# Editing a nanobody against a Tistrella Ner DNA-binding protein

The starting design is a 125-residue nanobody modelled against a Ner winged helix-turn-helix DNA-binding domain-containing protein from Tistrella. All structures and binding effects described here are model predictions, not experimental findings.

Target sequence: MTLSVPTDPYVRTAWIVMQLRLRNTSLAEIARAHGWSKSVVSQALRSPLYLQEVAIADALDLTPEALFPERYDAAGHRRHPVKSTARSGGRNVEGKRPRRHAGAA

Starting nanobody: AVQLQASGGGFVQPGGSLRLSCAASGFIFSFKIMGWFRQAPGKEREFVSAIYPNGDDTYYADSVKGRFTISRDNSKNTVYLQMNSLRAEDTATYYCAARNVGKLSPEDEKAYRYWGQGTQVTVSS

Modelled complex:
């Protein structure tokens, strides 16, 4: 099914919350299921947090490229660092996020 | 194409053990709630167990608590059901299923979108 994802980031944020509600889910439910804080899942709506954006897109049956196209190039490669952590569940939310150094890109 | 391939069923005596496996493909396994359901002949399919993406949140039907253990290995895209102290009442076709994260109870079979073909478990009386 092809959904018409809003292009404006603020409209898209409201649209995502609505779509999750229609599917009887929420950002809080995604966070709980993965052992993440709700705040880090919410932050993925505004900032490129890879694991959380993929989880949000998956909950909507979309690819992350379809949901956040500005975060990917024309070839489908992510424009921002990917390896914040490889594990599902259990992210410490005390503000520690791994990031890629410029020389690693 | 989504596939859920359940295996590990068979014939076992009462009190025995079996371990079911369900290998998944065609979706992001590590983001799904995985569940086991069972259906005996002439009965409605019933919930057995479920496990959340974090691997720590587990749920069991009252009839299997303390005897069955659900687990998952996200690196192998596989969910398991360890069945101990089996009884004749456990005889059924066991189905693995997958659903998106959501507010519906992990026991609610209508929330599960993807279903495997099942594996037969027979416990002689």
């Amino acid at each position: 099914m092809t959904l018409s994802v809003p292009t404006d980031p603020y409209v898209r944020t409201a649209w995502i919350v609505m779509q999750l509600r229609l599917r009887n889910t929420s950002l809080a439910e995604i966070a709980r299921a993965h052992g993440w804080s709700k705040s880090v899942v919410s932050q993925a709506l505004r900032s490129p947090l890879y694991l959380q954006e993929v989880a949000i897109a998956d909950a909507l049956d979309l690819t992350p490229e379809a949901l956040f196209p500005e975060r990917y190039d024309a070839a489908g490669h992510r424009r921002h660092p990917v390896k914040s952590t490889a594990r599902s569940g259990g992210r410490n939310v005390e503000g520690k996020r791994p990031r890629r150094h410029a020389g690693a890109a | 194409a989504v596939q859920l391939q359940a295996s590990g069923g068979g014939f076992v005596q009462p009190g025995g053990s079996l371990r079911l496996s369900c290998a998944a493909s065609g979706f992001i396994f590590s983001f799904k709630i995985m569940g086991w359901f069972r259906q005996a002949p002439g009965k409605e399919r019933e919930f057995v167990s479920a496990i959340y993406p974090n691997g720590d949140d587990t749920y069991y039907a009252d009839s299997v608590k303390g005897r069955f253990t659900i687990s998952r290995d996200n690196s192998k895209n596989t969910v398991y059901l360890q069945m101990n102290s089996l009884r004749a009442e456990d005889t059924a076709t066991y189905y693995c299923a997958a659903r998106n994260v959501g507010k519906l109870s992990p026991e609610d079979e209508k929330a599960y979108r993807y279903w495997g073909q099942g594996t037969q478990v027979t416990v002689s009386s």

Numbering runs sequentially along each chain and follows no antibody scheme.

All three binding loops reach the target. In CDR1, F31 rests against the target's helical residues H34, V54, A55 and D58, and K32 forms a salt bridge with target D58. In CDR2, Y52, P53 and N54 gather around target A33. The latter two also touch target H34, and N54 hydrogen-bonds to the A33 backbone.

In CDR3, V101 and K103 use their backbones to hydrogen-bond with target T25 and N24, respectively, and V101 also lies against target E29, I30 and A33. Binder N100 and R113 share target D61, through a hydrogen bond and a salt bridge.

## Trial 1: Y52E+G102I

Y52E+G102I is predicted to be damaging relative to the starting design. Binder Y52 originally touches target A33, while G102 grazes target N24, T25 and E29. The variant cannot be placed reliably, so its contacts are unknown. Either an added negative charge near target E29 or a branched side chain replacing a flexible glycine could be responsible.

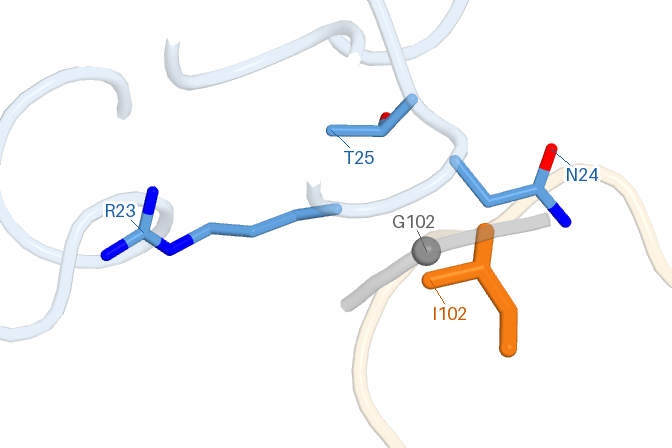
Close-up of G102I, with the old residue in gray, the new side chain in orange and target R23, N24 and T25 in blue. Each close-up shows one of several predicted models, with close polar atoms joined by dashes; only those that persist from model to model count as bonds in the text.

## Trial 2: F31K

On its own, F31K is predicted to be severely damaging, and the starting design stays. The edit removes the ring that covers target H34, V54, A55 and D58, and no dependable binding arrangement emerges. Although lysine could in principle pair with target D58, this patch appears to need a broad, largely nonpolar surface more than another charge.

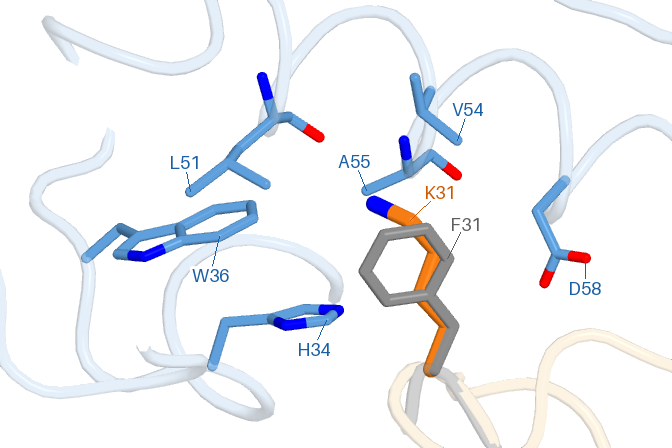
F31K, with the variant laid onto the earlier design's pose, beside target H34, V54, A55 and D58.

## Trial 3: F31Y+D56R

F31Y+D56R is predicted to be advantageous and becomes the best design so far. Binder Y31 keeps the phenylalanine's packing and adds a hydrogen bond to the backbone of target L51. Binder position 56 has no consistent target contact before or after. Keeping the ring while adding a hydroxyl is a plausible source of the gain, but the charge reversal at 56 may also contribute.

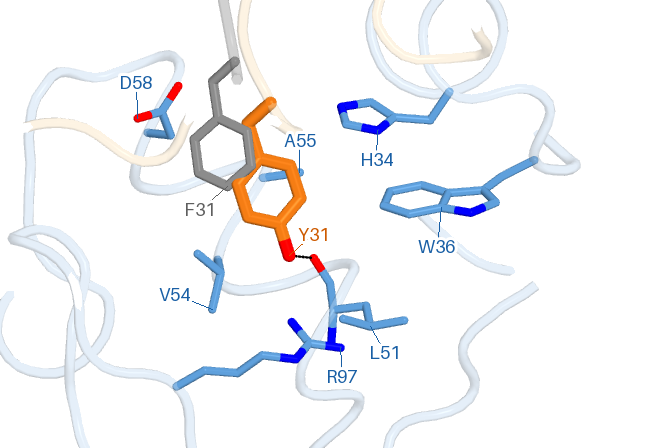
F31Y among target H34, L51, V54, A55 and D58.

## Trial 4: N100V

N100V is predicted to be damaging and is not kept. Binder N100 hydrogen-bonds to target D61, whereas valine rests against target A59. Valine has no polar side-chain group, and its small nonpolar contact seems a poor exchange for the bond.

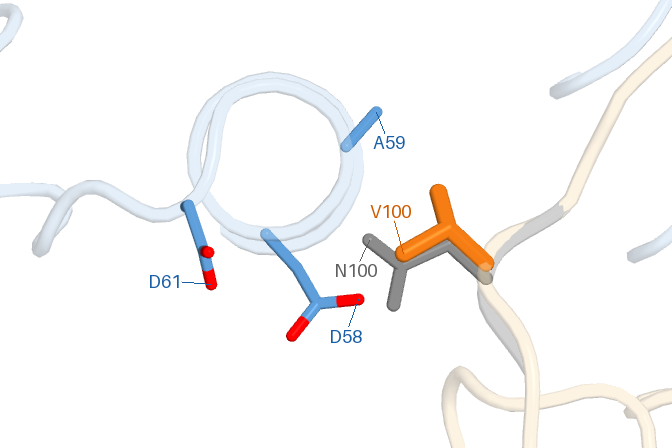
N100V beside target D58, A59 and D61.

## Trial 5: K103V

K103V is predicted to be tolerated, with essentially no change, so the best design so far retains lysine. Valine preserves the backbone hydrogen bond with target N24 and the packing against target N24 and E29, losing only the packing on T25. This position probably works largely through its main chain, which would explain why the positive charge is dispensable.

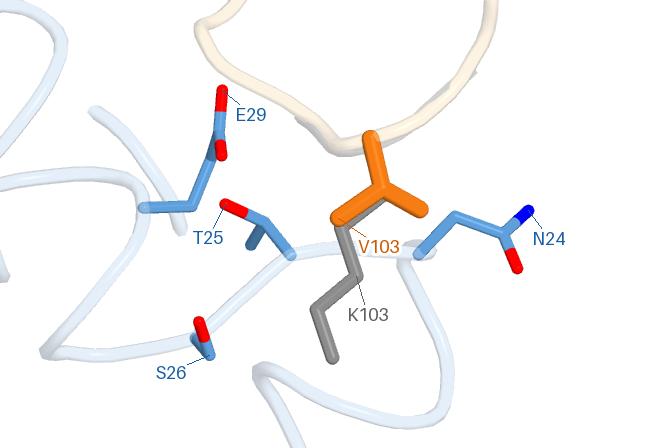
K103V with target N24, T25, S26 and E29.

## Trial 6: Y52S+N100Y

Together, Y52S+N100Y is predicted to be severely damaging and is discarded. Beforehand, binder Y52 touches target A33 and N100 bonds to target D61; afterwards, the placement is too uncertain to read. Removing a ring from CDR2 may cost packing, and adding one to CDR3 may cause crowding, but the effects cannot be separated.

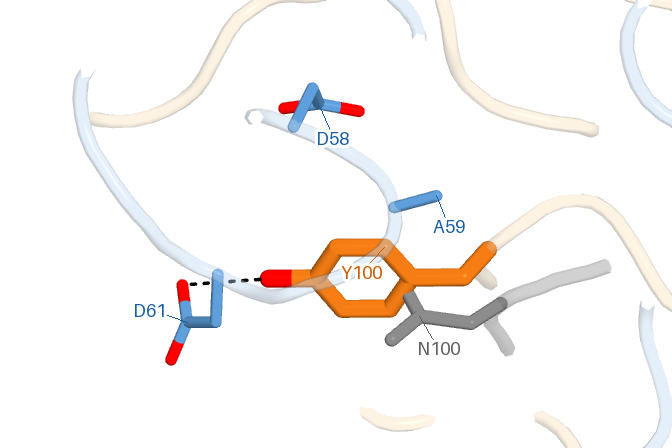
N100Y near target D58, A59 and D61.

## Trial 7: P53N+K103R

The prediction for P53N+K103R is severely damaging, and neither edit is kept. Binder P53 had rested on target A33 and H34, and K103 on target N24, T25 and E29. The variant yields no trustworthy complex. Since position 103 accepts valine, suspicion leans toward losing proline's rigidity, although the larger arginine is not cleared.

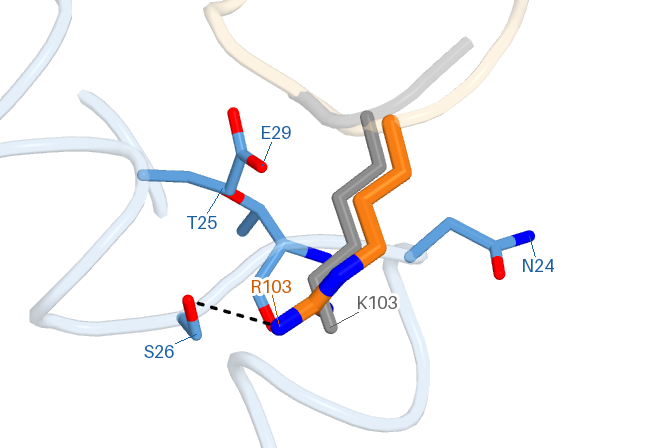
K103R alongside target N24, T25, S26 and E29.

## Trial 8: L104N

L104N is predicted to be strongly advantageous and joins F31Y+D56R in the best design so far. Leucine only brushes target N24, while asparagine hydrogen-bonds to it. An amide can both donate and accept hydrogen bonds, so it likely suits this polar loop better than a hydrocarbon does. With no accompanying edit, the gain belongs to this substitution.

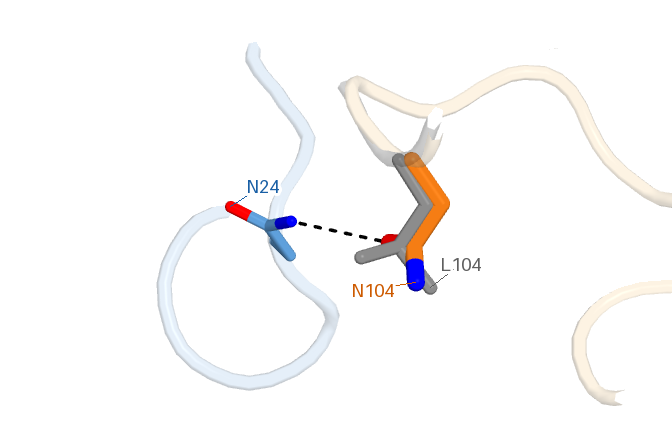
L104N next to target N24.

## Trial 9: P53Y+R56F

P53Y+R56F is predicted to be severely damaging and is set aside. Binder Y53 touches target A33 but loses proline's contact with H34. Binder R56 had skimmed target G35, and F56 finds no steady partner.

The nanobody shifts, gaining contacts from its R113 and Y114 to target D61. It loses the bond from Y31 to target L51, along with Y52's packing and N54's backbone-to-backbone bond at target A33. A bulky ring replacing proline may unseat CDR2, though the second edit could share the blame.

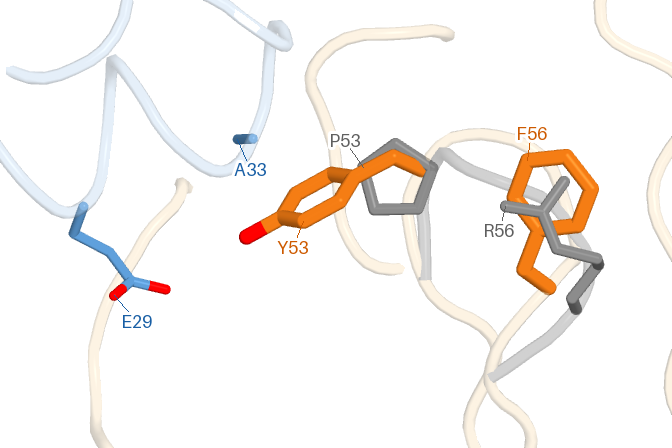
P53Y+R56F, with the old binder laid onto the new pose, near target E29 and A33.

## Trial 10: N100R

As a single edit, N100R is predicted to be damaging, so asparagine stays. Arginine replaces the hydrogen bond to target D61 with a salt bridge, lies against target A59 and D61, and bonds to the A59 backbone. It also brings its positive charge close to target R23. That repulsion, or the cost of immobilizing a long side chain, may outweigh the added contacts.

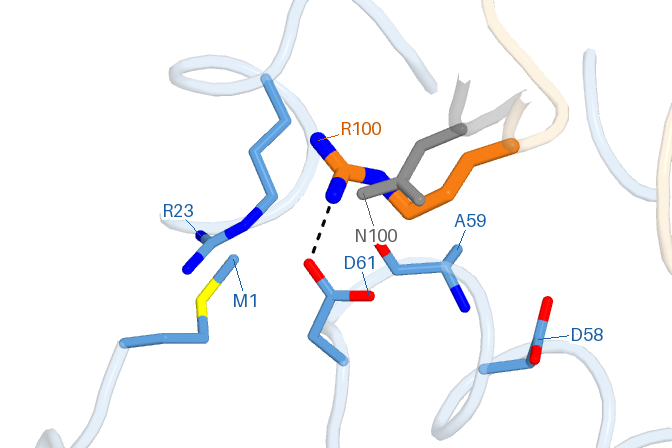
N100R with target R23, D58, A59 and D61.

## Trial 11: I28L+E107S

I28L+E107S is predicted to be advantageous, and both edits enter the best design so far. Binder residue 28 only grazes target V54 and D58 in either form, and residue 107 makes no lasting target contact. Elsewhere, binder Y52 gains a hydrogen bond to target R32, while Y31 loses its bond to target L51. The edited residues' own contacts do not explain the gain; an indirect adjustment of the loops is possible.

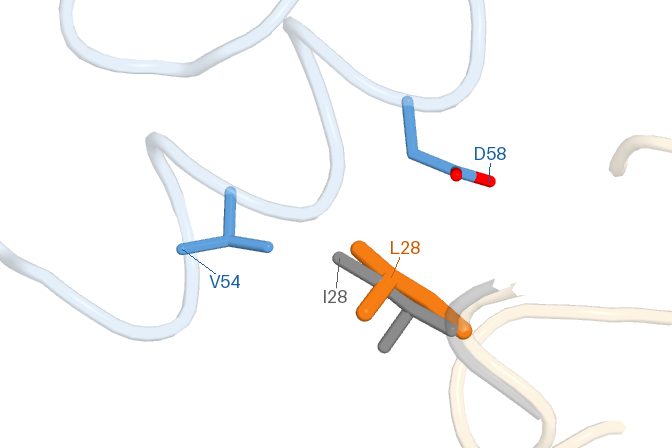
I28L beside target V54 and D58.

## Trial 12: N54S+R113L

The pair N54S+R113L is predicted to be damaging and is dropped. Binder S54 keeps the backbone-to-backbone bond with target A33 and the contact with H34, but lacks asparagine's packing on A33 and its further bonds to the target's R32 and A33 backbone. Binder L113 scarcely reaches target D61, where arginine had formed a salt bridge. Binder Y52 also stops packing against target R32. Both edits remove polar interactions, so either could account for the decline.

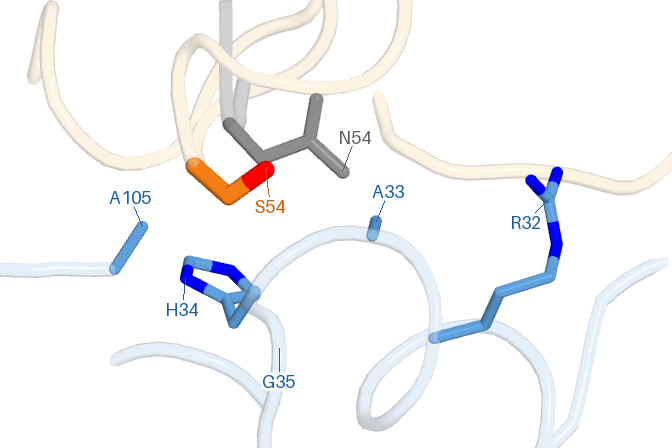
N54S with target R32, A33, H34 and G35.

## Trial 13: Y52R+D57Y

Y52R+D57Y is predicted to be severely damaging and is not carried forward. In the best design so far, target R32 has a hydrogen bond with binder Y52 and a salt bridge with binder D57. The new R52 pairs with target E29 but sits near the like-charged R32, which Y57 hardly contacts. The nanobody shifts, and its N54 loses packing on target A33 and bonds to the R32 and A33 backbone. Target R32 probably fares poorly with a positive neighbor in place of an acidic partner.

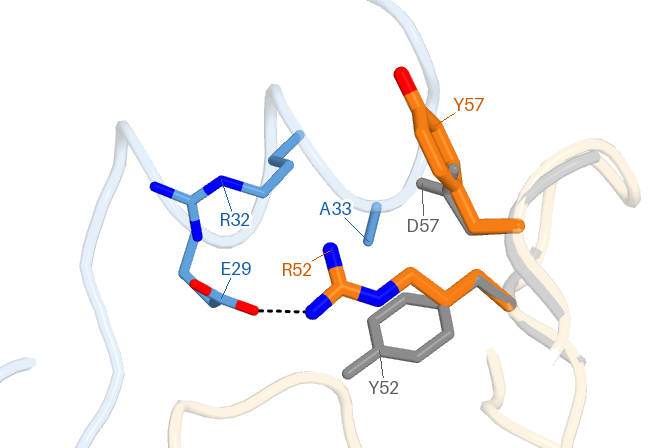
Y52R+D57Y, with the old binder laid onto the new pose, beside target E29, R32 and A33.

## Trial 14: Y52H+N100I

For Y52H+N100I, the predicted effect is severely damaging, and the best design so far stands. Binder H52 still touches target A33 but loses tyrosine's hydrogen bond and packing with target R32. Binder I100 gives up the bond to target D61 for glancing contact with D58 and A59. Weakening two separate parts of the interface at once may explain the size of the loss.

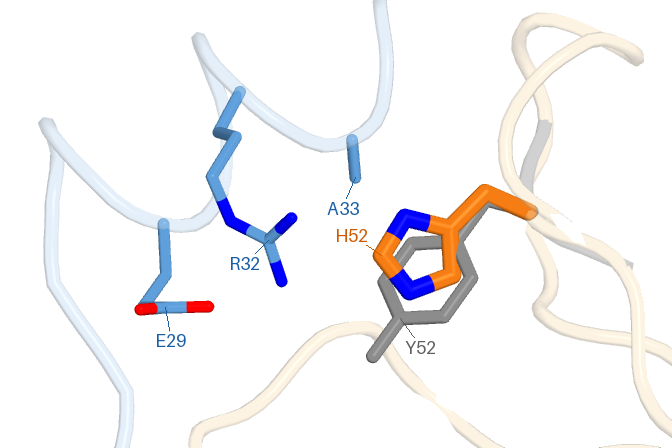
Y52H near target E29, R32 and A33.

## Trial 15: N100R+G102D

N100R+G102D is predicted to be tolerated, leaving the design about level, and is not adopted. Binder R100 gives up asparagine's bond to target D61, instead lying against target R23 and bonding to its backbone. Binder D102, like glycine, makes only marginal contacts, now including target R23. The aspartate may offset the charge repulsion suspected in trial 10, though the parent design has also changed since then.

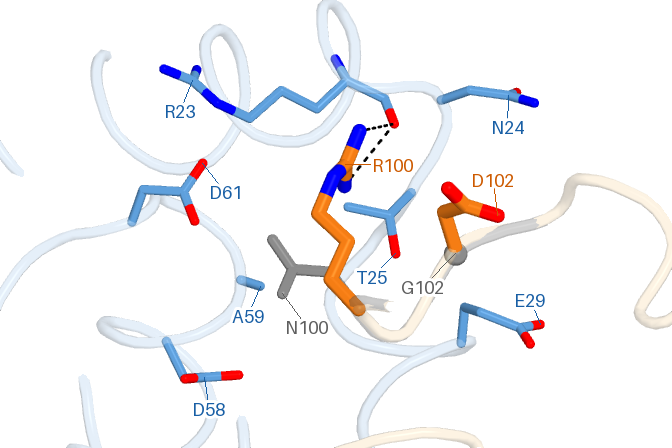
N100R+G102D with target R23, N24, T25, E29 and D61.

## Trial 16: Y31W+K32N

Y31W+K32N is predicted to be severely damaging, so both edits are left out. Binder W31 keeps contact with target H34, V54 and A55 and gains packing and a backbone bond at L51, but no longer covers D58. Binder N32 cannot replace lysine's salt bridge to that same aspartate, and V101 loses its backbone bond to target T25. The loosened hold on target D58 is a likely cause, although tryptophan is not tested alone.

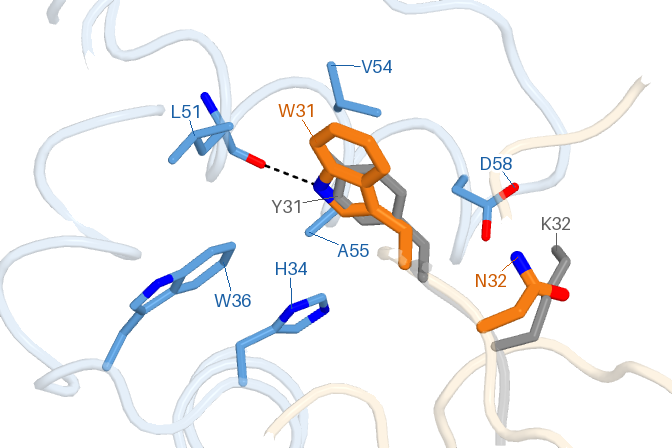
Y31W+K32N among target H34, L51, V54, A55 and D58.

## Trial 17: Y52I+N104S

The combination Y52I+N104S is predicted to be damaging and is not retained. Binder I52 touches target A33 but loses tyrosine's interactions with R32, and the shorter S104 no longer hydrogen-bonds to target N24. Binder N54 also loses its bond to the backbone of target R32. Both replacements appear to lack the reach or chemistry of the originals.

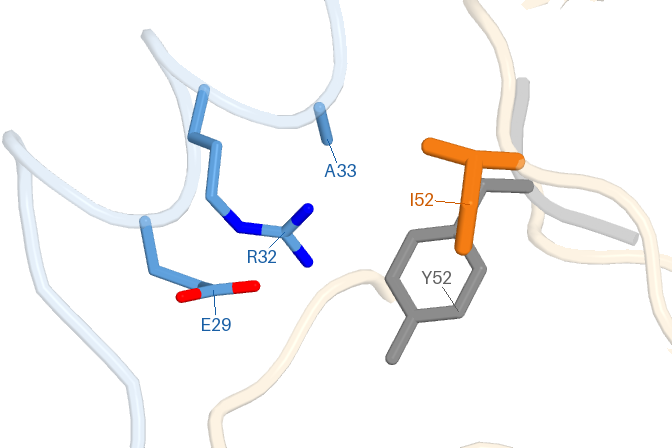
Y52I beside target E29, R32 and A33.

## The resulting design

The overall best design comes from trial 11 and carries I28L+F31Y+D56R+L104N+E107S. Together these edits are predicted to be strongly advantageous over the start, and the interface is modelled with confidence.

Final sequence: AVQLQASGGGFVQPGGSLRLSCAASGFLFSYKIMGWFRQAPGKEREFVSAIYPNGRDTYYADSVKGRFTISRDNSKNTVYLQMNSLRAEDTATYYCAARNVGKNSPSDEKAYRYWGQGTQVTVSS

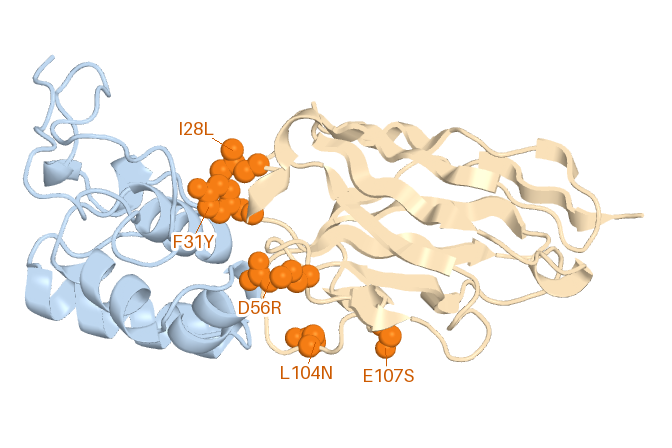
The whole final complex, with the target in pale blue, the binder in pale orange and side chains that differ from the start as orange spheres.

## What this target wants from a binder

In CDR1, the predictions favor an aromatic residue at 31, tyrosine in the best design, over target H34, V54, A55 and D58, with binder K32 pairing with D58. A bond to target L51 appears optional, since the best design lacks it.

In CDR2, they favor a compact P53 against target A33 and H34, and an N54 amide bonding to the target backbone. Binder Y52, D57 and Y59 surround target R32 with hydrogen bonds and a complementary charge. Every replacement of Y52 or P53 fares worse, though always alongside another edit.

In CDR3, they favor asparagine at 104 for target N24, the clearest gain from a single edit, and N100 with R113 for target D61. Binder V101 and K103 supply packing and backbone hydrogen bonds, and position 103 also accepts valine.

The predictions argue against lysine in place of the ring at 31, nonpolar replacements for the partners of target D61, and uncompensated positive charge near target R23 or R32. Extra contacts alone do not ensure better predicted binding: a new side chain also has to suit the neighboring charges and preserve the interactions around it.